Side-chain swaps in a nanobody against UPF0122 protein UU142

This site on UPF0122 protein UU142, from Ureaplasma, poses a problem of mixed chemistry. Its helices present leucines and aromatic rings among lysines, carboxylates and amides, so a binder has to cover nonpolar surface while leaving the polar groups with partners or access to water. All structures and outcomes here come from computation, and no affinity has been measured.

Target sequence: MLNKNKRWYLIALYDIYQGLLTTKQCEYFNLHYFKDLSFSEIAELKEISKSAISDCLNKVCDQLLKYEQALLIYEKNKKRNDLYTLINDSELVKKLKDI

Starting nanobody (VHH) sequence: QVQLQESGGGLVQAGGSLRLSCAASERISSFFAMGWYRQAPGKEREFVATIFVTGSTDYADSVKGRFTISRDNAKNTVYLQMNSLKPEDTAVYYCAAMRYDDEDDEAYWGQGTQVTVSS

Backbone model:
């Protein structure tokens, strides 16, 4: 259902905004979203409660959403990528994507 | 309990248009995402479109360019504008909503509205 969309959208925002998160927030995000560990598995691994993992990841989600609502980097990238399909110069497109 | 109510389905000729509505019993800004799924007889339910709380949208390849998802936060309603309809679009259309604060990723579903596209 919407589970697949939640994961890829949060990962897309995380790729943009992870530098604004704490080291611990990134670690828990990576364990859950890239290593596919459940909250219970992370709780055992880090020797903390399941509720502490849930609270941390919910805060990460809130922060990523607030950053995008304020900065719109994901949306502007999406619009630029649509425009890149009109450019017939692959080297220029590669340079533009690096900005 | 979140309640989602779809409306706007019906019979339409190929090439025609329909607009589906999904009214929510709670503020739709409290959801991470809302969207539309559809199920044709004998097929699995499939993704159609989603709108995230940020306003970003995503579409299934089969409907890109023809369908547009939108929302009105004041009316607690999400819309699906369906243009250039094809017989293959015939299905029951379901509204869905998801919160982001649950590992189980529980979704809320509407009852569905029938869309029938005649050739």
């Amino acid at each position: 259902m919407l589970n697949k969309n939640k994961r890829w959208y949060l990962i897309a925002l995380y790729d943009i905004y992870q530098g604004l998160l704490t080291t611990k927030q990134c670690e828990y995000f990576n364990l859950h979203y890239f290593k596919d560990l459940s909250f219970s598995e992370i709780a055992e691994l880090k020797e903390i409660s399941k509720s502490a993992i849930s609270d941390c990841l919910n805060k990460v989600c809130d922060q990523l959403l607030k950053y995008e609502q304020a900065l719109l980097i994901y949306e502007k990238n999406k619009k630029r990528n649509d425009l890149y399909t009109l450019i017939n110069d692959s080297e220029l497109v590669k340079k533009l994507k690096d900005i | 309990q979140v309640q989602l109510q779809e409306s706007g389905g019906g019979l339409v000729q190929a090439g025609g248009s329909l607009r589906l509505s999904c009214a929510a019993s709670e503020r739709i800004s409290s959801f991470f995402a809302m969207g539309w799924y559809r199920q044709a007889p004998g097929k699995e339910r499939e993704f159609v479109a989603t709108i995230f709380v940020t306003g970003s949208t995503d579409y299934a390849d089969s409907v890109k360019g023809r369908f547009t998802i939108s929302r009105d936060n004041a009316k607690n309603t999400v819309y699906l504008q369906m243009n250039s309809l094809k017989p293959e679009d015939t299905a029951v259309y379901y509204c869905a909503a998801m919160r982001y604060d649950d590992e189980d990723d529980e979704a809320y579903w509407g009852q569905g509205t029938q869309v029938t596209v005649s050739s």

Residues are numbered sequentially along each chain, without an antibody numbering scheme. Each step makes a swap in the nanobody and compares the variant with the parent sequence, meaning the best design up to that point. A swap is carried forward only if the calculation favors it.

Step 1, T54R in CDR2, is strongly disfavored by the calculation. In the parent sequence, the threonine hydrogen-bonds to target Y9 and nestles among target Y9, L65, E68 and Q69. The arginine variant has no reliable bound model, plausibly because a long, charged side chain cannot fit this niche.

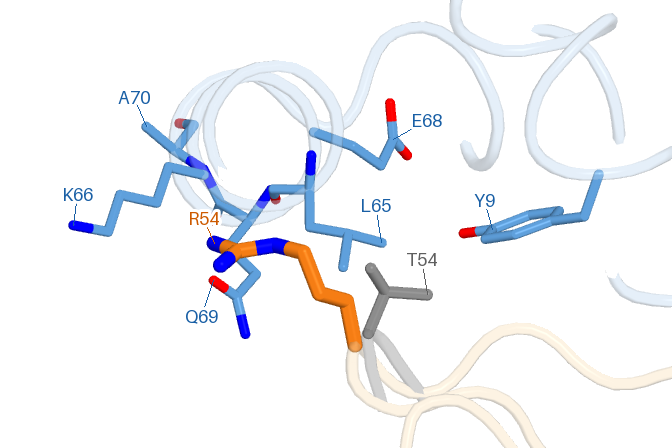
T54R laid onto the earlier pose near target Y9, L65, E68 and Q69, with the old side chain gray, the new one orange and target residues blue. Each close-up shows one of several predicted models, with close polar atoms joined by dashes; the text goes by what most predictions agree on, which may be fewer bonds.

Step 2, T57E in CDR2, leaves predicted binding essentially unchanged. Both residues hydrogen-bond to target K78 through the backbone, which probably explains why the side chain matters little. Binder Y37 and T50 gain hydrogen bonds to target N5 without evident benefit, and the threonine stays.

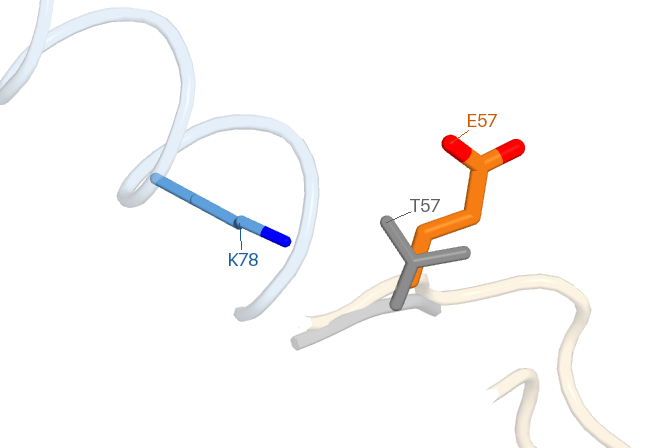
T57E beside target K78.

In step 3, T54S scores far below the parent sequence. Serine retains a hydroxyl that could bond to target Y9, yet the complex can no longer be modelled with confidence. This suggests that threonine's methyl group matters, either by filling space near target Y9 and L65 or by holding the hydroxyl in position.

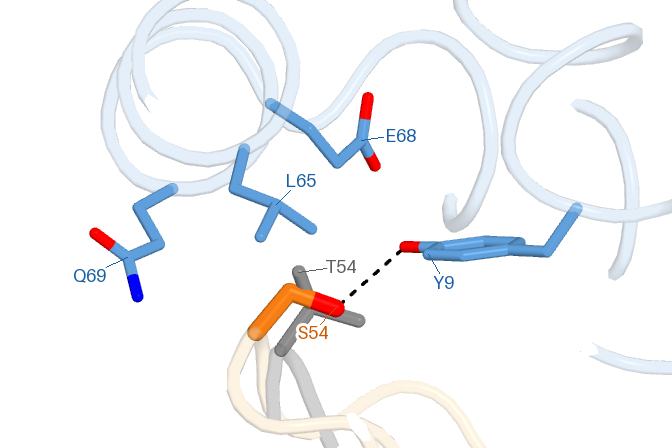
T54S with target Y9, L65, E68 and Q69.

Step 4, V53T in CDR2, scores about level with the parent sequence and is not kept. Threonine has nearly the same branched shape as valine, and both rest against target L65. Added contacts from binder Y37 to target N5 and from binder A107 to target L2 make no clear difference.

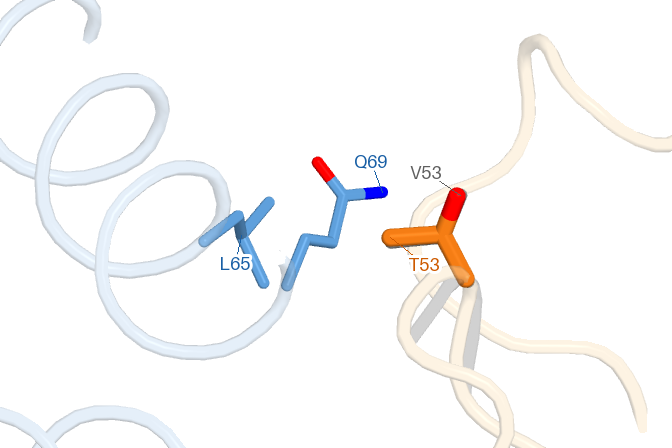
V53T near target L65 and Q69.

Step 5, R99D in CDR3, is neither favored nor disfavored. The arginine only grazes target K6, while the aspartate variant reaches it through a backbone hydrogen bond. Binder D102 gains a hydrogen bond to target Y33, but binder Y100 loses its contacts with target D62, so the changes may offset each other.

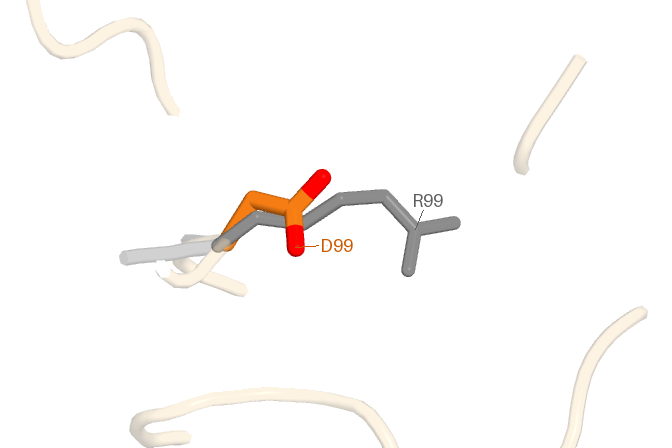
R99D, with no target residue close enough to be drawn.

Step 6 makes F52I in CDR2, and the variant is predicted to bind more weakly. The phenylalanine spans target N5, W8 and Y9, whereas isoleucine reaches only Y9. Binder D58 also loses contact with target W8, and binder F32 and Y100 with target C61, though binder D101 gains a backbone hydrogen bond to target K6. A broad, flat ring seems better suited to this aromatic patch.

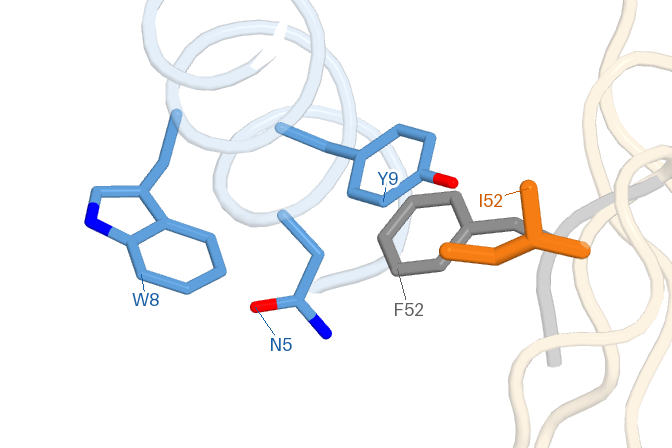
F52I against target N5, W8 and Y9.

In step 7, M98K in CDR3 greatly reduces predicted binding. Methionine lies against target L2, N3 and K6, and with lysine no dependable pose emerges. The side chains are similar in length, so the likely problem is a positive charge placed between a leucine and a lysine of the target.

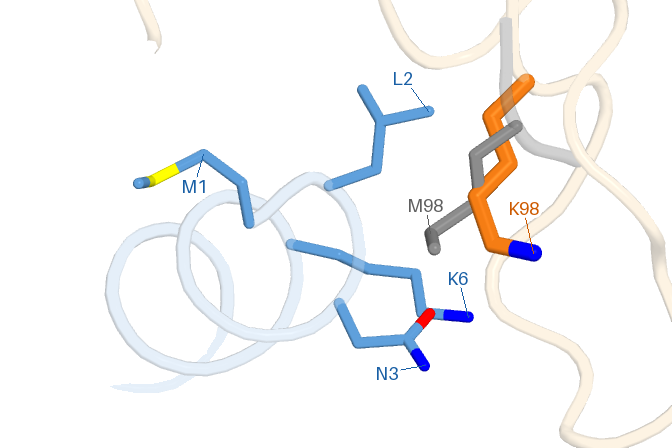
M98K with target M1, L2, N3 and K6.

Step 8, R99H, makes no appreciable difference to predicted binding. Histidine has no persistent contact with the target, and the arginine had very little to lose. Binder T50 gains a hydrogen bond to target N5, but the parent sequence stands.

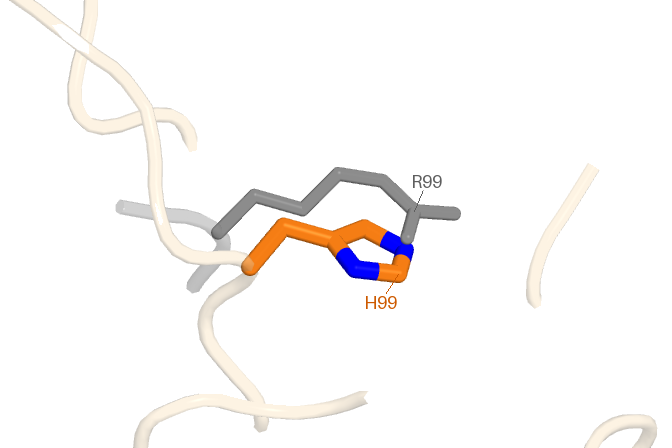
R99H, with no target residue within drawing range.

Step 9, A96K in CDR3, is heavily disfavored by the calculation. The alanine only brushes target L2, yet the lysine variant cannot be confidently placed on the target. A residue with little contact may still occupy a confined spot, and this one probably cannot accommodate lysine's bulk or charge.

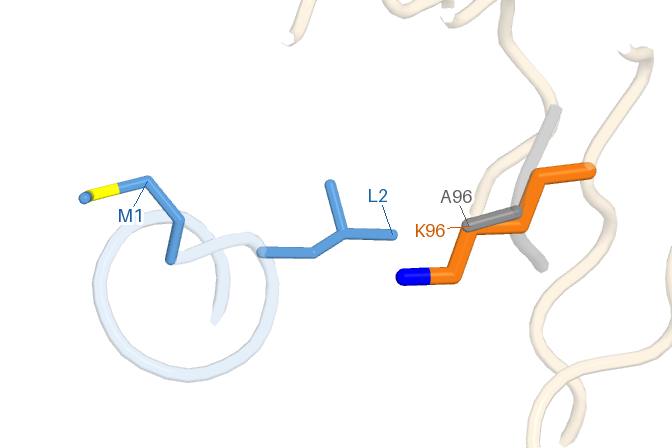
A96K near target M1 and L2.

Step 10, T54K, is predicted to bind far more weakly. Threonine's fit against target Y9, L65, E68 and Q69 gives way to an uncertain pose. Since arginine, lysine and the smaller serine all fare badly, charge alone cannot explain the pattern, and the niche appears to need threonine's particular size and shape.

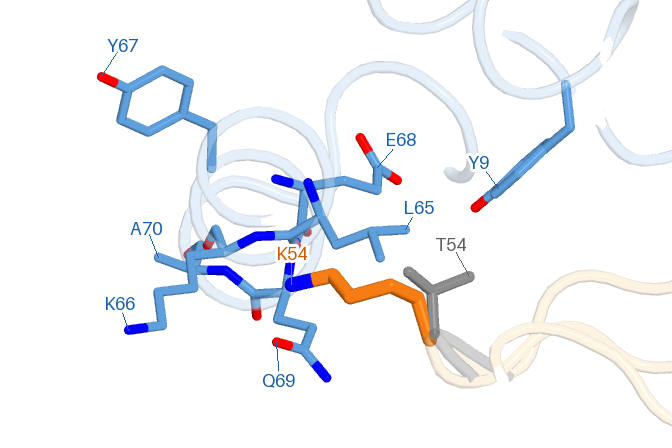
T54K laid onto the earlier pose, with target Y9, L65, E68, Q69 and their neighbors.

In step 11, S56Q in CDR2 scores below the parent sequence. Serine hydrogen-bonds to target Y9 and E75. Glutamine touches target Y9 and Y74 but makes neither bond, which suggests that a short, well-placed hydroxyl is worth more here than extra surface contact.

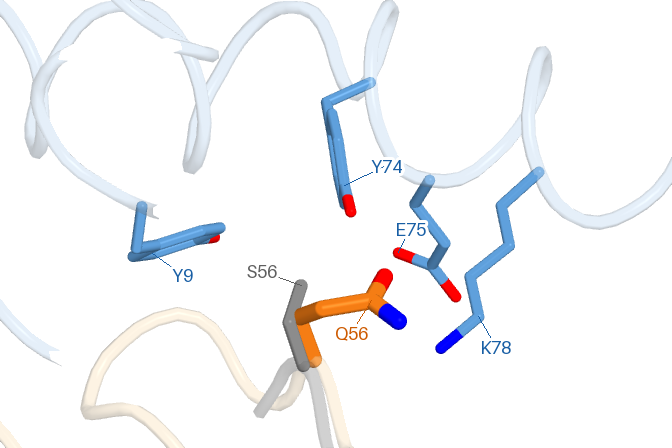
S56Q among target Y9, Y74, E75 and K78.

Step 12, Y100R in CDR3, is favored by the calculation and enters the parent sequence. Tyrosine lies against target C61, D62 and L65 and hydrogen-bonds to D62. Arginine gives up that packing for a salt bridge with target D62 and keeps the backbone hydrogen bond to target K6. Charge pairing is the likely source of the gain. Binder T50 also bonds to target N5, but that contact accompanies neutral swaps too.

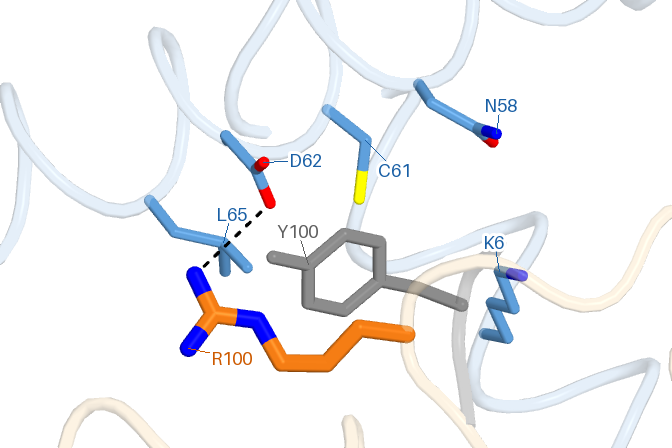
Y100R with target K6, N58, C61, D62 and L65.

Step 13 repeats R99D, now alongside Y100R, and predicted binding is again about the same. Either residue makes only glancing contact with target K6. Binder D101 and D102 gain polar contacts with that lysine and binder A96 settles against target L2, while binder Y37 loses its hydrogen bond to the backbone of that leucine. The swap is not carried forward.

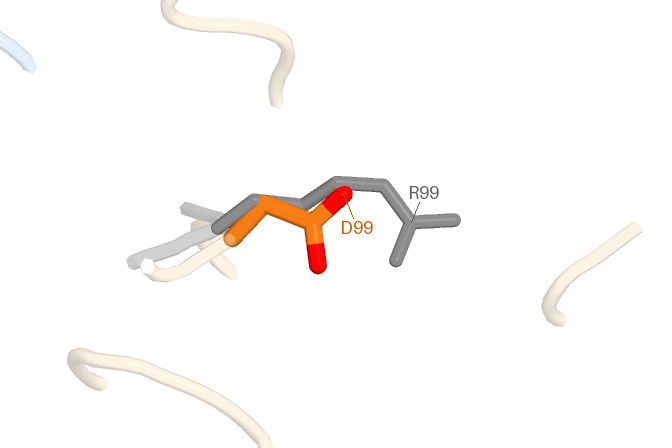
R99D in the Y100R background, with no target residue near enough to show.

Step 14, E103D in CDR3, scores on a par with the parent sequence. Glutamate touches target F39 and forms a salt bridge with target K50, whereas the shorter aspartate hydrogen-bonds to target S54. The salt bridge therefore seems replaceable, although the glutamate is retained.

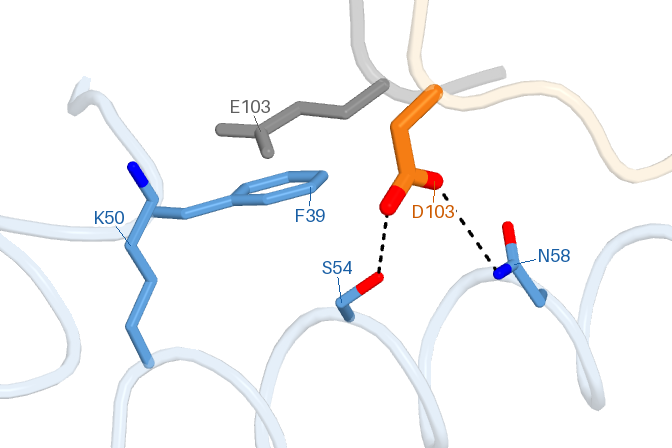
E103D near target F39, K50, S54 and N58.

Step 15, A33L in CDR1, is predicted to bind more tightly and joins Y100R in the parent sequence. Alanine scarcely reaches target L2, while leucine fits against target L2, N5 and K6. Binder A96 and W109 also close in on target L2. Hydrogen bonds from binder Y37, T50 and R100 to this end of the target are lost, so better nonpolar filling appears to outweigh them.

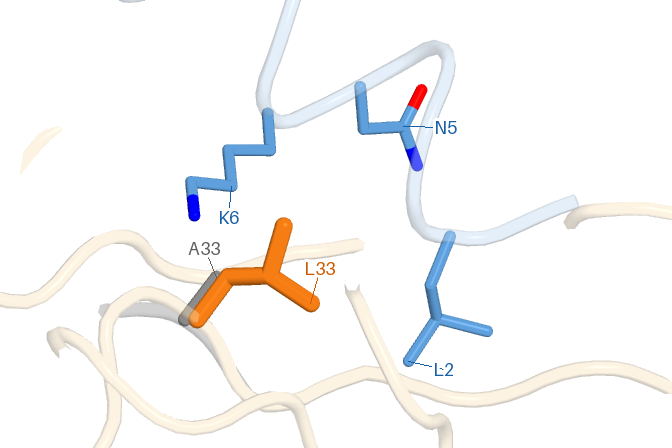
A33L with target L2, N5 and K6.

In step 16, F32D in CDR1 sharply reduces predicted binding. The ring covers target K6, Y9, L10 and L65, and aspartate keeps only the K6 contact. Binder R100 gains packing against target K6 and C61, while binder D105 loses contact with target N3. The penalty probably comes from uncovering a largely hydrophobic patch and putting a carboxylate beside it.

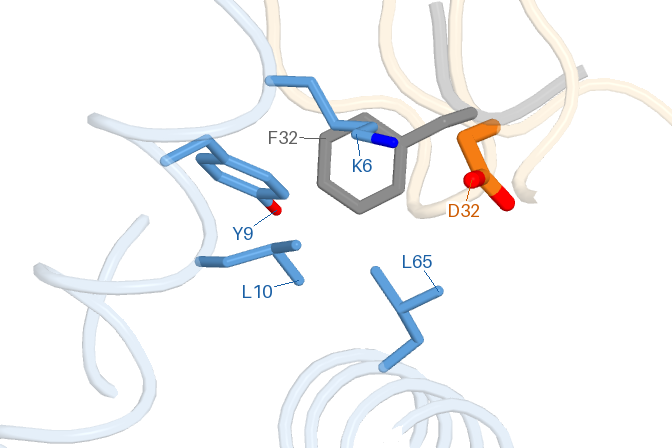
F32D with target K6, Y9, L10 and L65.

Step 17, D102V in CDR3, improves predicted binding and is kept. Aspartate makes only marginal contact with target K6. Valine sits against target F39, L57 and N58 and adds a backbone hydrogen bond to N58, apparently giving the loop a nonpolar foothold. Binder R99 and D101 gain backbone hydrogen bonds to target K6, and binder E103 bonds to target S54. In exchange, binder D105 loses its salt bridge with target K6, and binder F52 its contact with target N5.

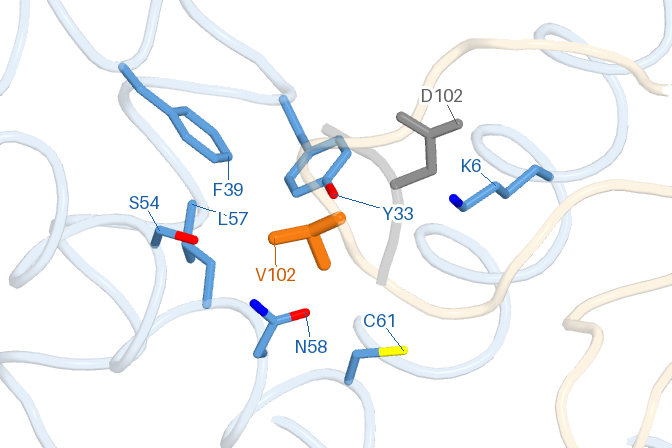
D102V with the old binder laid onto the new pose, near target K6, F39, S54, L57 and N58.

The best design of the series is A33L/Y100R/D102V. It scores far above the starting nanobody, and its interface is predicted with confidence.

Final sequence: QVQLQESGGGLVQAGGSLRLSCAASERISSFFLMGWYRQAPGKEREFVATIFVTGSTDYADSVKGRFTISRDNAKNTVYLQMNSLKPEDTAVYYCAAMRRDVEDDEAYWGQGTQVTVSS

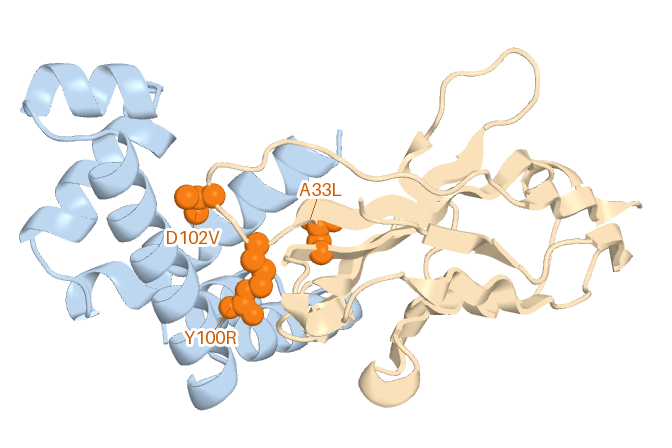
The whole final complex, with the target pale blue, the binder pale orange and the A33L/Y100R/D102V side chains as orange spheres.

The predictions favor a binder that covers this target's nonpolar patches with closely fitting side chains. Aromatic rings at binder F32 and F52 lie against target Y9. Binder L33 and M98, together with a small A96 and framework Y37 and W109, surround target L2, and binder V102 extends the interface to target F39 and L57. The favored polar residues are threonine at binder position 54 for target Y9, serine at binder position 56 for target E75, and arginine at binder position 100 for target D62.

Binder positions 53, 57, 99 and 103 tolerate the swaps tried, with no clear gain. The calculation argues against long, positively charged side chains at binder positions 54, 96 and 98, and against a carboxylate at 32. It also disfavors removing the ring at 52, lengthening serine to glutamine at 56, and trimming even a methyl group from the threonine at 54.